The target is NrdH-redoxin from Methanomicrobiales.

Target sequence: MGAGFIVYTLEFCPRCEILKEFLSNRQISYTIADMSSAKALTELRMNGVFVQEAPVLQSGKKFLTSKDLFTGDQVNEETVLQLC

Starting binder sequence: NNEIELFKKIFKSIKELKIELIEREEEEELSEEERRYNKRKIRTLIEFIIEQAAYLREFLEENAGELSEEEIKLLKEIFKKFLRYIAILSRRA

Predicted structure:
Amino acid sequence: MGAGFIVYTLEFCPRCEILKEFLSNRQISYTIADMSSAKALTELRMNGVFVQEAPVLQSGKKFLTSKDLFTGDQVNEETVLQLC
Amino acid sequence: NNEIELFKKIFKSIKELKIELIEREEEEELSEEERRYNKRKIRTLIEFIIEQAAYLREFLEENAGELSEEEIKLLKEIFKKFLRYIAILSRRA
């Protein structure tokens, strides 16, 4: 429907896997950006996102950090779905 | 050891992005907006490299006694390349 999501991930990231599964289960399309790369980190900085913790979810010009996305290991469902 | 592998990975990633941004800047068909965006990316990469160089310097100062001569040499070479990349990119920003 709208612009797809970009999920910024790292290796060995349980929250990253939970977010990807959450999106996939709801048939929400996304692409992956490797947050250990200069390319992804530069893009985040250009948009005012300076966190080092994964995941980060991007929809258009809106960004949600891991702290925005999660309570414990549970995805904050309404927060994510409001970006759809 | 994990820290050293992380520095090697981020260095490789920085090198790849530097090449990409310089090649992009040399394209003749960029719009003014695209050229401006690419230069902003170059300036942002410079800032990132400065931070990585500072972090690497701190790591060396805190851990030199625990590193092999080979590891120290490798990290110092990476640090020198960070400084060189800053200079190269700054002429393009």

Every structure here is predicted, and every verdict on binding is computed from those structures rather than measured.

## Position 48

What does Phe48Leu, in the binder's second helix, do to the starting design?

Result: The swap is expected to help. Phe48 lies against the target's Ala38, Leu41 and Arg45. Leucine keeps Ala38 and Leu41 but lets go of Arg45, while the binder's Ile10 gains contact with Ala38. A smaller aliphatic side chain may fit this face of the target helix better than a ring. This variant becomes the parent, the design on which further swaps are made.

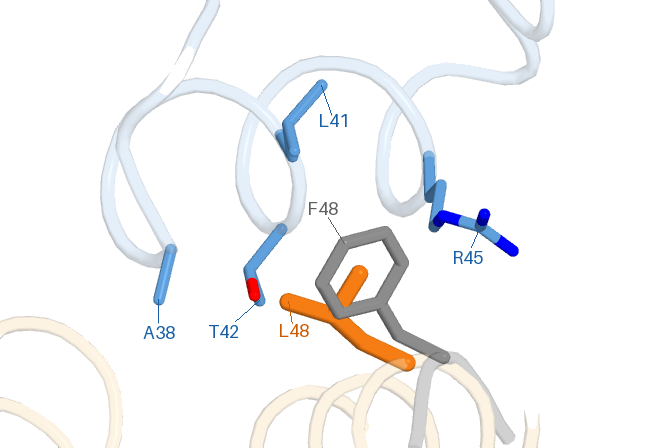
Phe48Leu, with the old side chain in gray, the new one in orange, and the target's Ala38, Leu41, Thr42 and Arg45 in blue. In every panel, a dashed line is a polar contact in that particular model; some don't hold up in repeat predictions, and the text doesn't count them.

## Position 47

How does the neighboring swap Glu47Arg fare?

Result: It is expected to hurt badly. Glu47 only grazes the target's Arg45, yet with arginine here the binder has no reliable predicted placement. Repulsion between the arginines is a plausible cause. The parent stays.

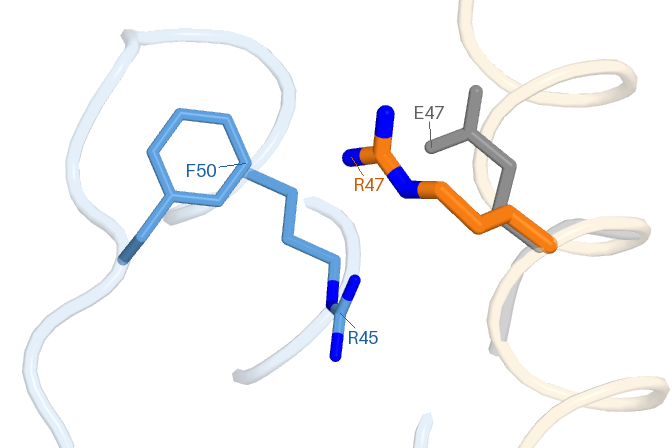
Glu47Arg laid onto the parent's pose, near the target's Arg45 and Phe50.

## Position 5

What about the same charge reversal in the first helix, Glu5Arg?

Result: This one should help predicted binding. Glu5 has no consistent partner, whereas arginine forms a salt bridge with Glu11 in a target loop. The gain probably comes from offering that acid an opposite charge. Arg5 joins the parent.

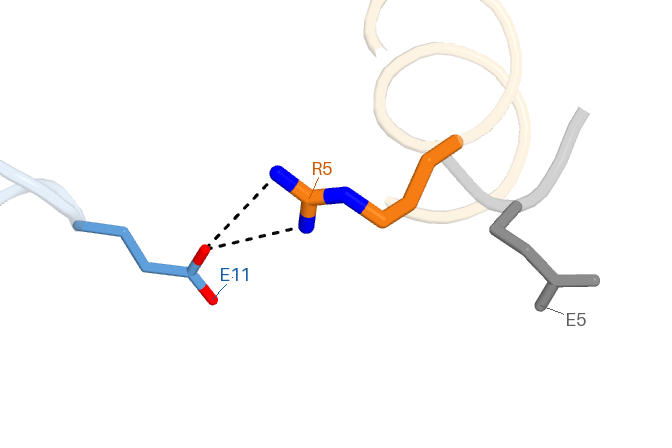
Glu5Arg beside the target's Glu11.

## Position 48 again

Does Leu48Ile make a difference?

Result: Little change is expected. Isoleucine keeps the target's Leu41 and trades Ala38 for Thr42 and Arg45. Elsewhere, the binder's Glu47 gains a salt bridge to Arg45, and its Thr44 loses the target's Met46. Either aliphatic shape seems acceptable, and Leu48 stays.

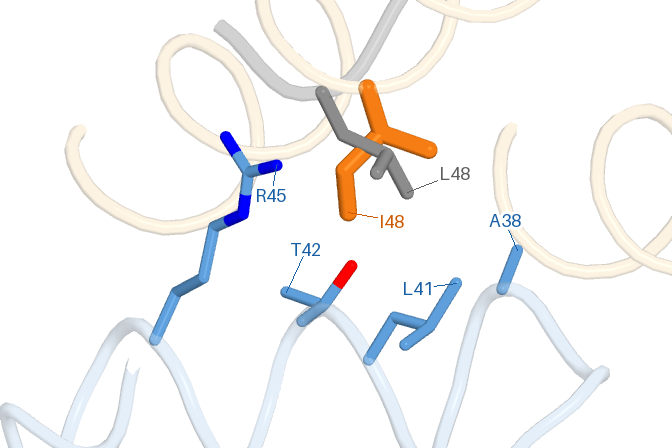
Leu48Ile among the target's Ala38, Leu41, Thr42 and Arg45.

## Positions 37 and 48

What happens when Tyr37Ile and Leu48Gln, both in the second helix, come together?

Result: The pair is expected to hurt severely. In the parent, Tyr37 rests on the target's Met46, and Leu48 on Ala38 and Leu41. The variant cannot be placed with confidence. A shorter residue at 37 or a polar amide at 48 could spoil that nonpolar packing, but the effects cannot be separated. Neither swap is kept.

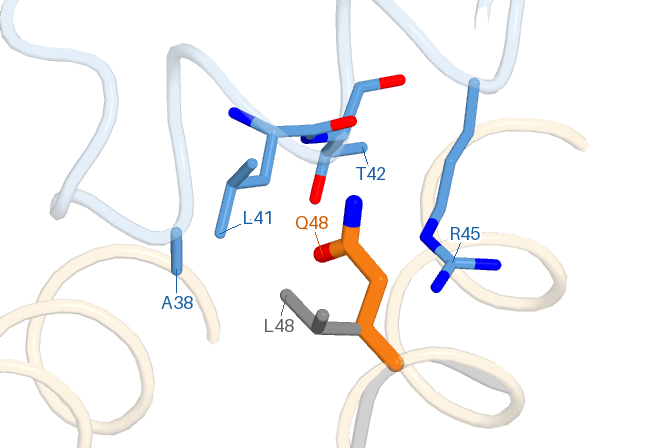
Leu48Gln laid onto the parent's pose, by the target's Ala38, Leu41, Thr42 and Arg45.

## Positions 9 and 40

How does the binder take Lys9Glu in the first helix with Arg40Val in the second?

Result: Together they are expected to hurt a great deal. Lys9 forms salt bridges with the target's Glu11 and Asp34 and a hydrogen bond with Ser36. Glutamate keeps none of these and brings negative charge toward an acidic patch. Valine at 40 still touches the target's Met46, but cannot make arginine's hydrogen bond to that residue's backbone. Either loss could matter, and both swaps are dropped.

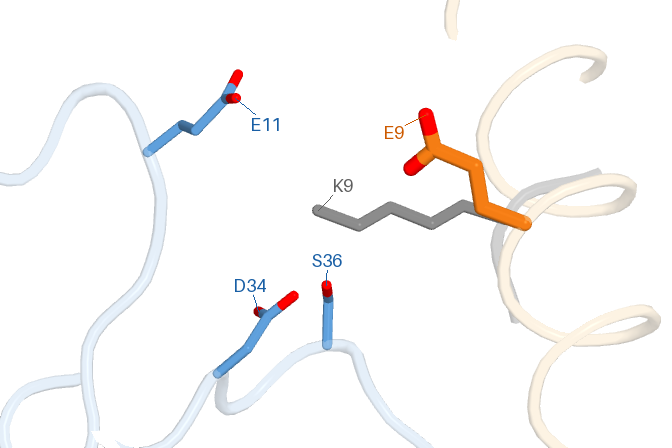
Lys9Glu with the target's Glu11, Asp34 and Ser36.

## Position 41

What comes of Lys41Trp in the binder's second helix?

Result: Tryptophan is expected to hurt. Lys41 touches the target's Met46, while the large ring also spreads over Lys39, Thr42 and Glu43. The binder's Glu20 gains a salt bridge to Lys39 and its Leu48 reaches Arg45, but its Leu17 loses Thr42. The added bulk may disturb neighboring packing, and it removes a positive charge near Glu43. Lys41 stays.

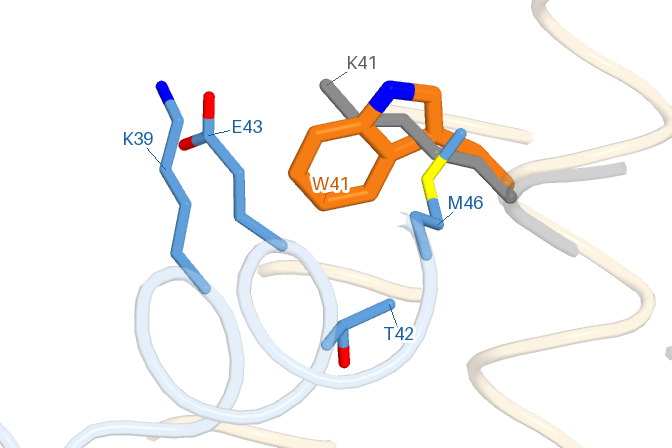
Lys41Trp against the target's Lys39, Thr42, Glu43 and Met46.

## Position 20

Does Glu20Gln, in the first helix, matter?

Result: It is expected to hurt heavily. Glu20 only brushes the target's Lys39 in the parent, yet the glutamine variant has no dependable pose. Lost charge attraction may contribute, though so light a contact hardly explains the size of the drop. Glu20 is retained.

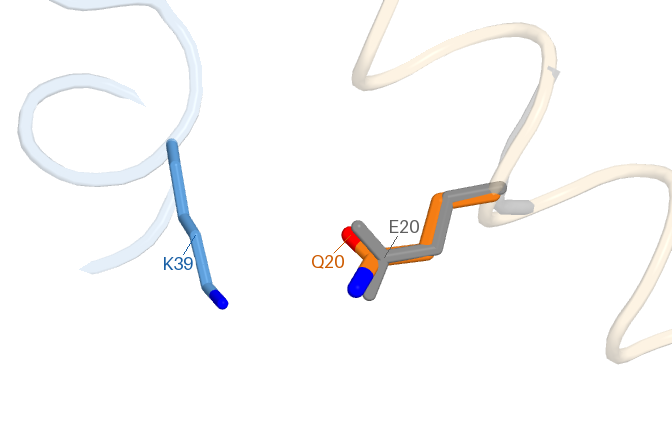
Glu20Gln laid onto the parent's pose, near the target's Lys39.

## Position 37

What does Tyr37Leu do on its own?

Result: The swap should hurt predicted binding. Tyrosine sits against the target's Met46, which leucine scarcely reaches. The ring's length and flat face probably suit the methionine better, which would also fit the earlier pair containing Ile37. The parent keeps Tyr37.

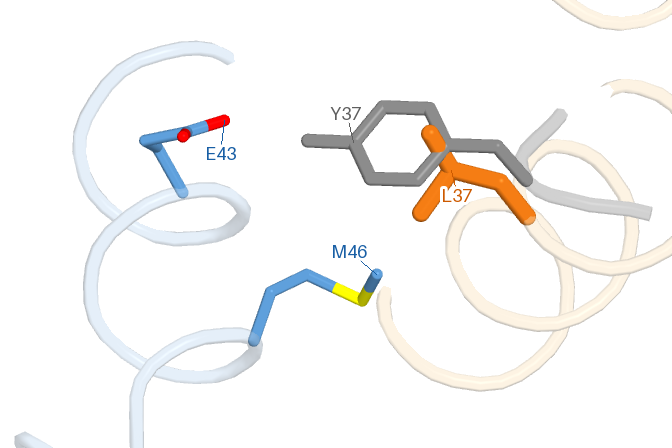
Tyr37Leu near the target's Glu43 and Met46.

## Position 51

How does Glu51Ala, in the second helix, compare?

Result: It is expected to be about neutral. Glu51 forms a salt bridge with the target's Arg45, while alanine makes only faint contact. That bridge apparently adds little, perhaps because water competes for both charges. The parent is unchanged.

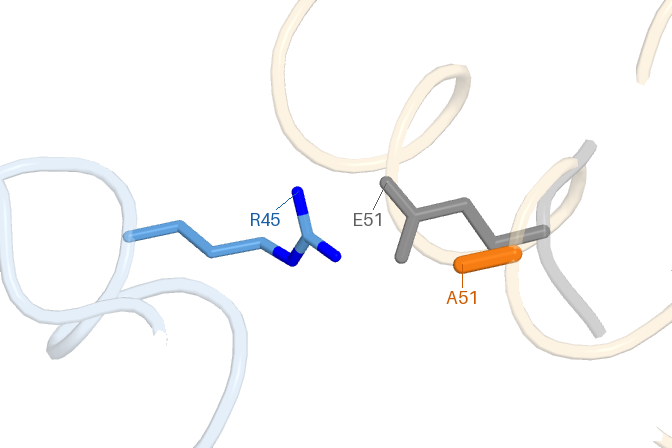
Glu51Ala beside the target's Arg45.

## Positions 10 and 52

What follows from Ile10Met in the first helix plus Gln52Lys in the second?

Result: The combination is expected to help. Ile10 touches the target's Ser37 and Ala38, and methionine keeps only Ala38. Gln52 has no regular partner, while lysine just reaches the target's Leu41. The binder's Glu20 also gains a salt bridge to Lys39, and its Leu48 meets Arg45. The helices may settle more favorably, but neither swap can be credited alone. Both enter the parent.

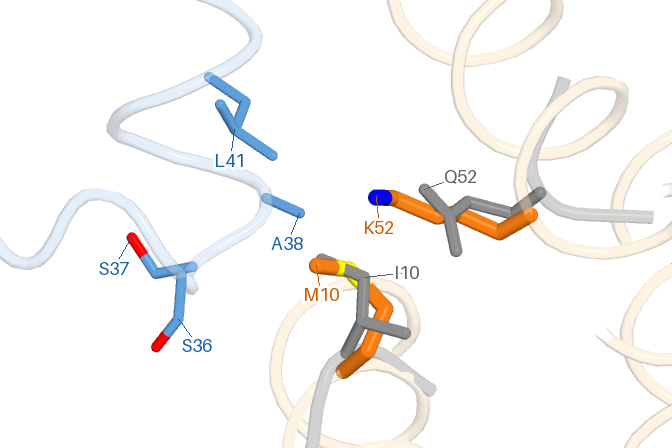
Ile10Met and Gln52Lys with the target's Ser36, Ser37, Ala38 and Leu41.

## Position 44

What is the effect of Thr44Val in the second helix?

Result: Predicted binding holds about level. Valine, similar in shape to threonine, meets the same target residues, Thr42, Arg45 and Met46, although the binder's Leu48 slips off Arg45. Shape seems to count for more here than the hydroxyl. Thr44 stays.

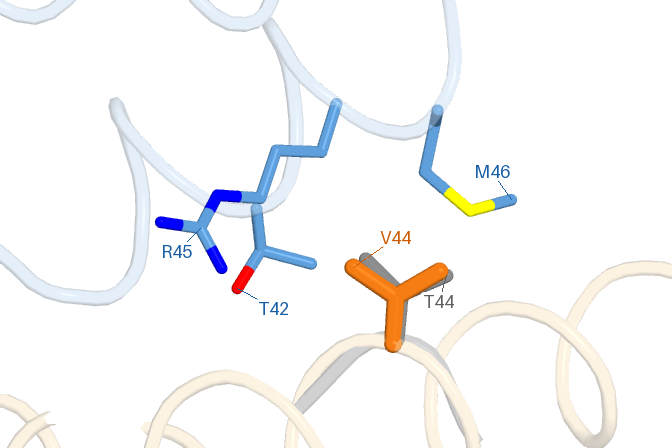
Thr44Val against the target's Thr42, Arg45 and Met46.

## Positions 17 and 41

How do Leu17Phe in the first helix and Lys41Tyr in the second fare together?

Result: They are expected to hurt sharply. Phe17 adds the target's Lys39 to leucine's contacts with Ala38 and Thr42. Tyr41 keeps Met46 and lies against Thr42 and Glu43, but replaces this parent's salt bridge to Glu43 with a hydrogen bond. The binder shifts, so its Arg5 and Lys9 lose the target's Glu11 and its Met10 loses Ala38. The rings may crowd the interface, though neither can be singled out. Both are discarded.

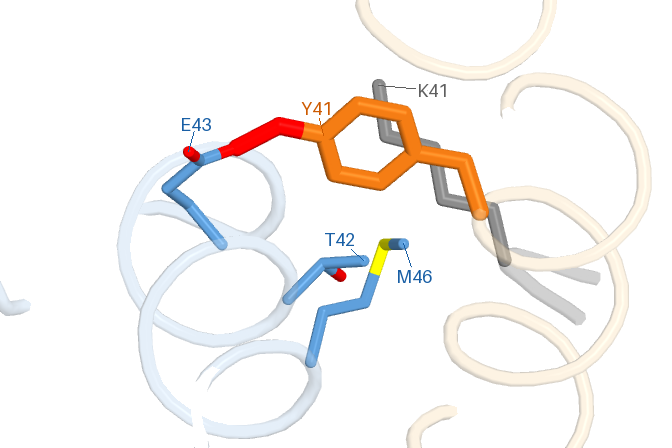
Lys41Tyr with the target's Thr42, Glu43 and Met46.

## Positions 44 and 81

Does Thr44Val behave differently alongside Lys81Asn in the third helix?

Result: Again, no real change is expected. Val44 keeps threonine's partners, and neither residue at 81 engages the target consistently. The binder's Lys9 loses its bridge to Glu11 and its Leu48 loses Arg45, at no apparent net cost. The parent stands.

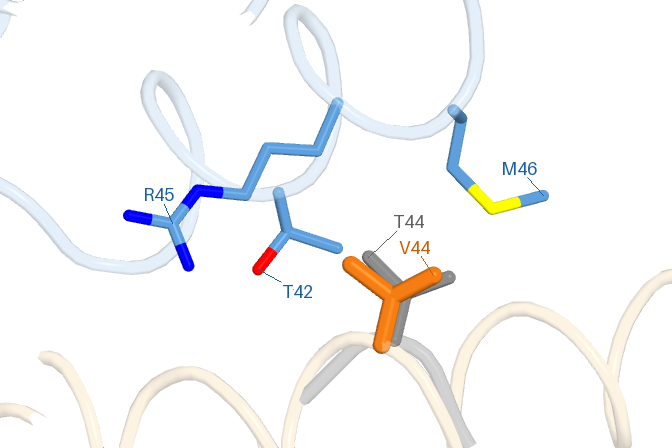
Thr44Val beside the target's Thr42, Arg45 and Met46.

## Position 2

What does Asn2Tyr do at the start of the first helix?

Result: The predicted outcome is a draw. Asn2 has no stable contact, whereas tyrosine meets the target's Phe12, and the binder's Met10 picks up Ser37. However, the bridges from the binder's Lys9 to Glu11 and from its Glu20 to Lys39 disappear. Gains and losses may cancel, and Asn2 remains.

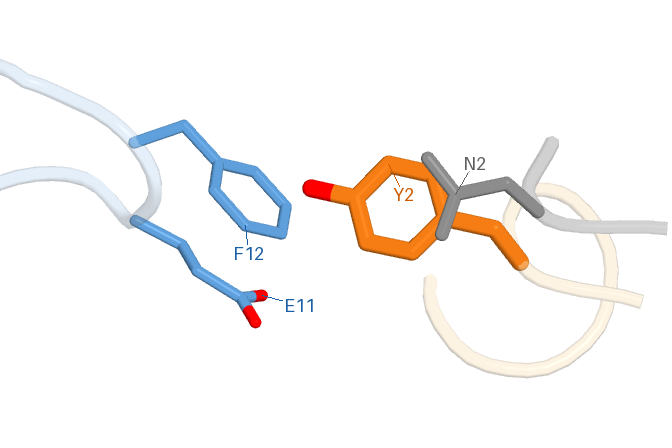
Asn2Tyr near the target's Glu11 and Phe12.

## Position 10

How does Met10His compare with the parent?

Result: Histidine is expected to hurt. Methionine rests on the target's Ala38, while histidine leans on Ser36 and hydrogen-bonds to its backbone. The binder's Thr44 also loses Met46. The new bond seems a poor trade for the nonpolar contact with Ala38 that both isoleucine and methionine can offer. Met10 stays.

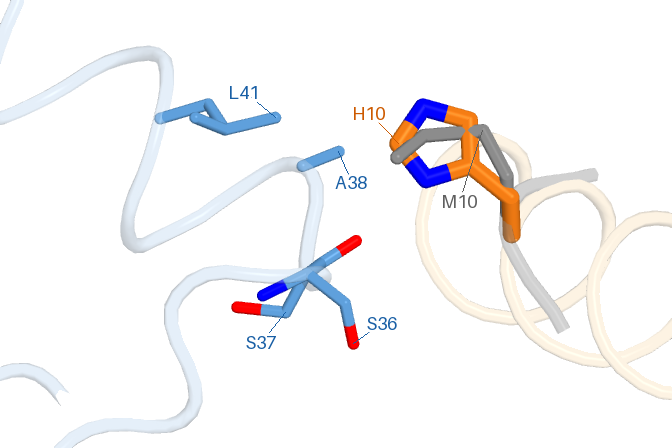
Met10His among the target's Ser36, Ser37, Ala38 and Leu41.

## Position 52

What about Lys52Phe in the second helix?

Result: This swap is expected to hurt. Phenylalanine makes fuller contact with the target's Leu41 than lysine does, but the binder's Lys9, Glu20 and Leu48 lose Glu11, Lys39 and Arg45, respectively. Each of those contacts also vanishes in a neutral variant, so no single loss explains the drop. Lys52 is kept.

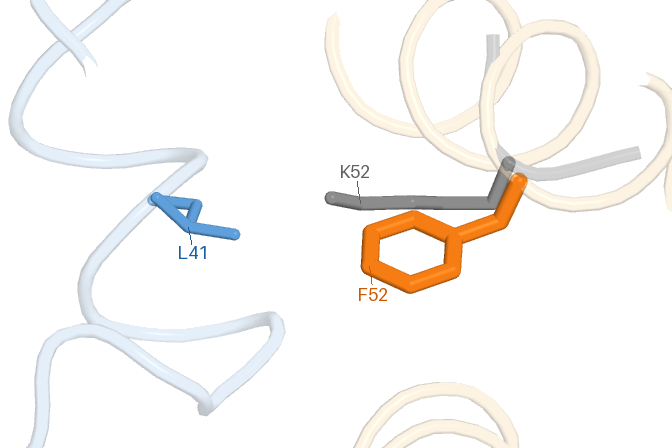
Lys52Phe beside the target's Leu41.

## The resulting design

The best design carries Glu5Arg, Ile10Met, Phe48Leu and Gln52Lys. Its modelled interface is confident, and it is predicted to bind far better than the start.

Final sequence: NNEIRLFKKMFKSIKELKIELIEREEEEELSEEERRYNKRKIRTLIELIIEKAAYLREFLEENAGELSEEEIKLLKEIFKKFLRYIAILSRRA

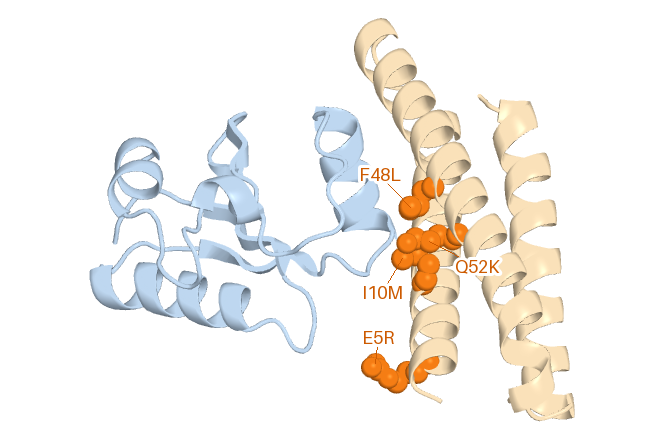
The whole final complex, with the target in pale blue, the binder in pale orange and the side chains that differ from the start as orange spheres.

## What the predictions favor

The predictions favor a binder whose first two helices cover the target helix from Ala38 to Met46 with mostly modest side chains. The binder's Met10, Ile14, Leu17 and Leu48 gather around Ala38, while its Ser13 hydrogen-bonds to that residue's backbone. Position 10 appears to prefer a nonpolar residue, 48 takes leucine or isoleucine, and 44 accepts threonine or valine. Against the target's Met46, the favored arrangement has tyrosine at 37 and long, basic side chains at 40 and 41.

Around this core, the predictions favor complementary charge: Arg5 and Lys9 toward the target's acidic Glu11 and Asp34 patch, Glu20 toward Lys39, and Lys41 toward Glu43. Glu51's bridge to the target's Arg45 looks dispensable.

They argue against arginine at binder position 47, neutralizing Glu20, shortening Tyr37 to leucine, histidine at 10, and aromatic rings at 41, 48 or 52. Gln48, Glu9, Val40 and Phe17 are also suspect, though each appears only in a pair. On this target, a bulkier side chain that touches more surface often lowers predicted binding.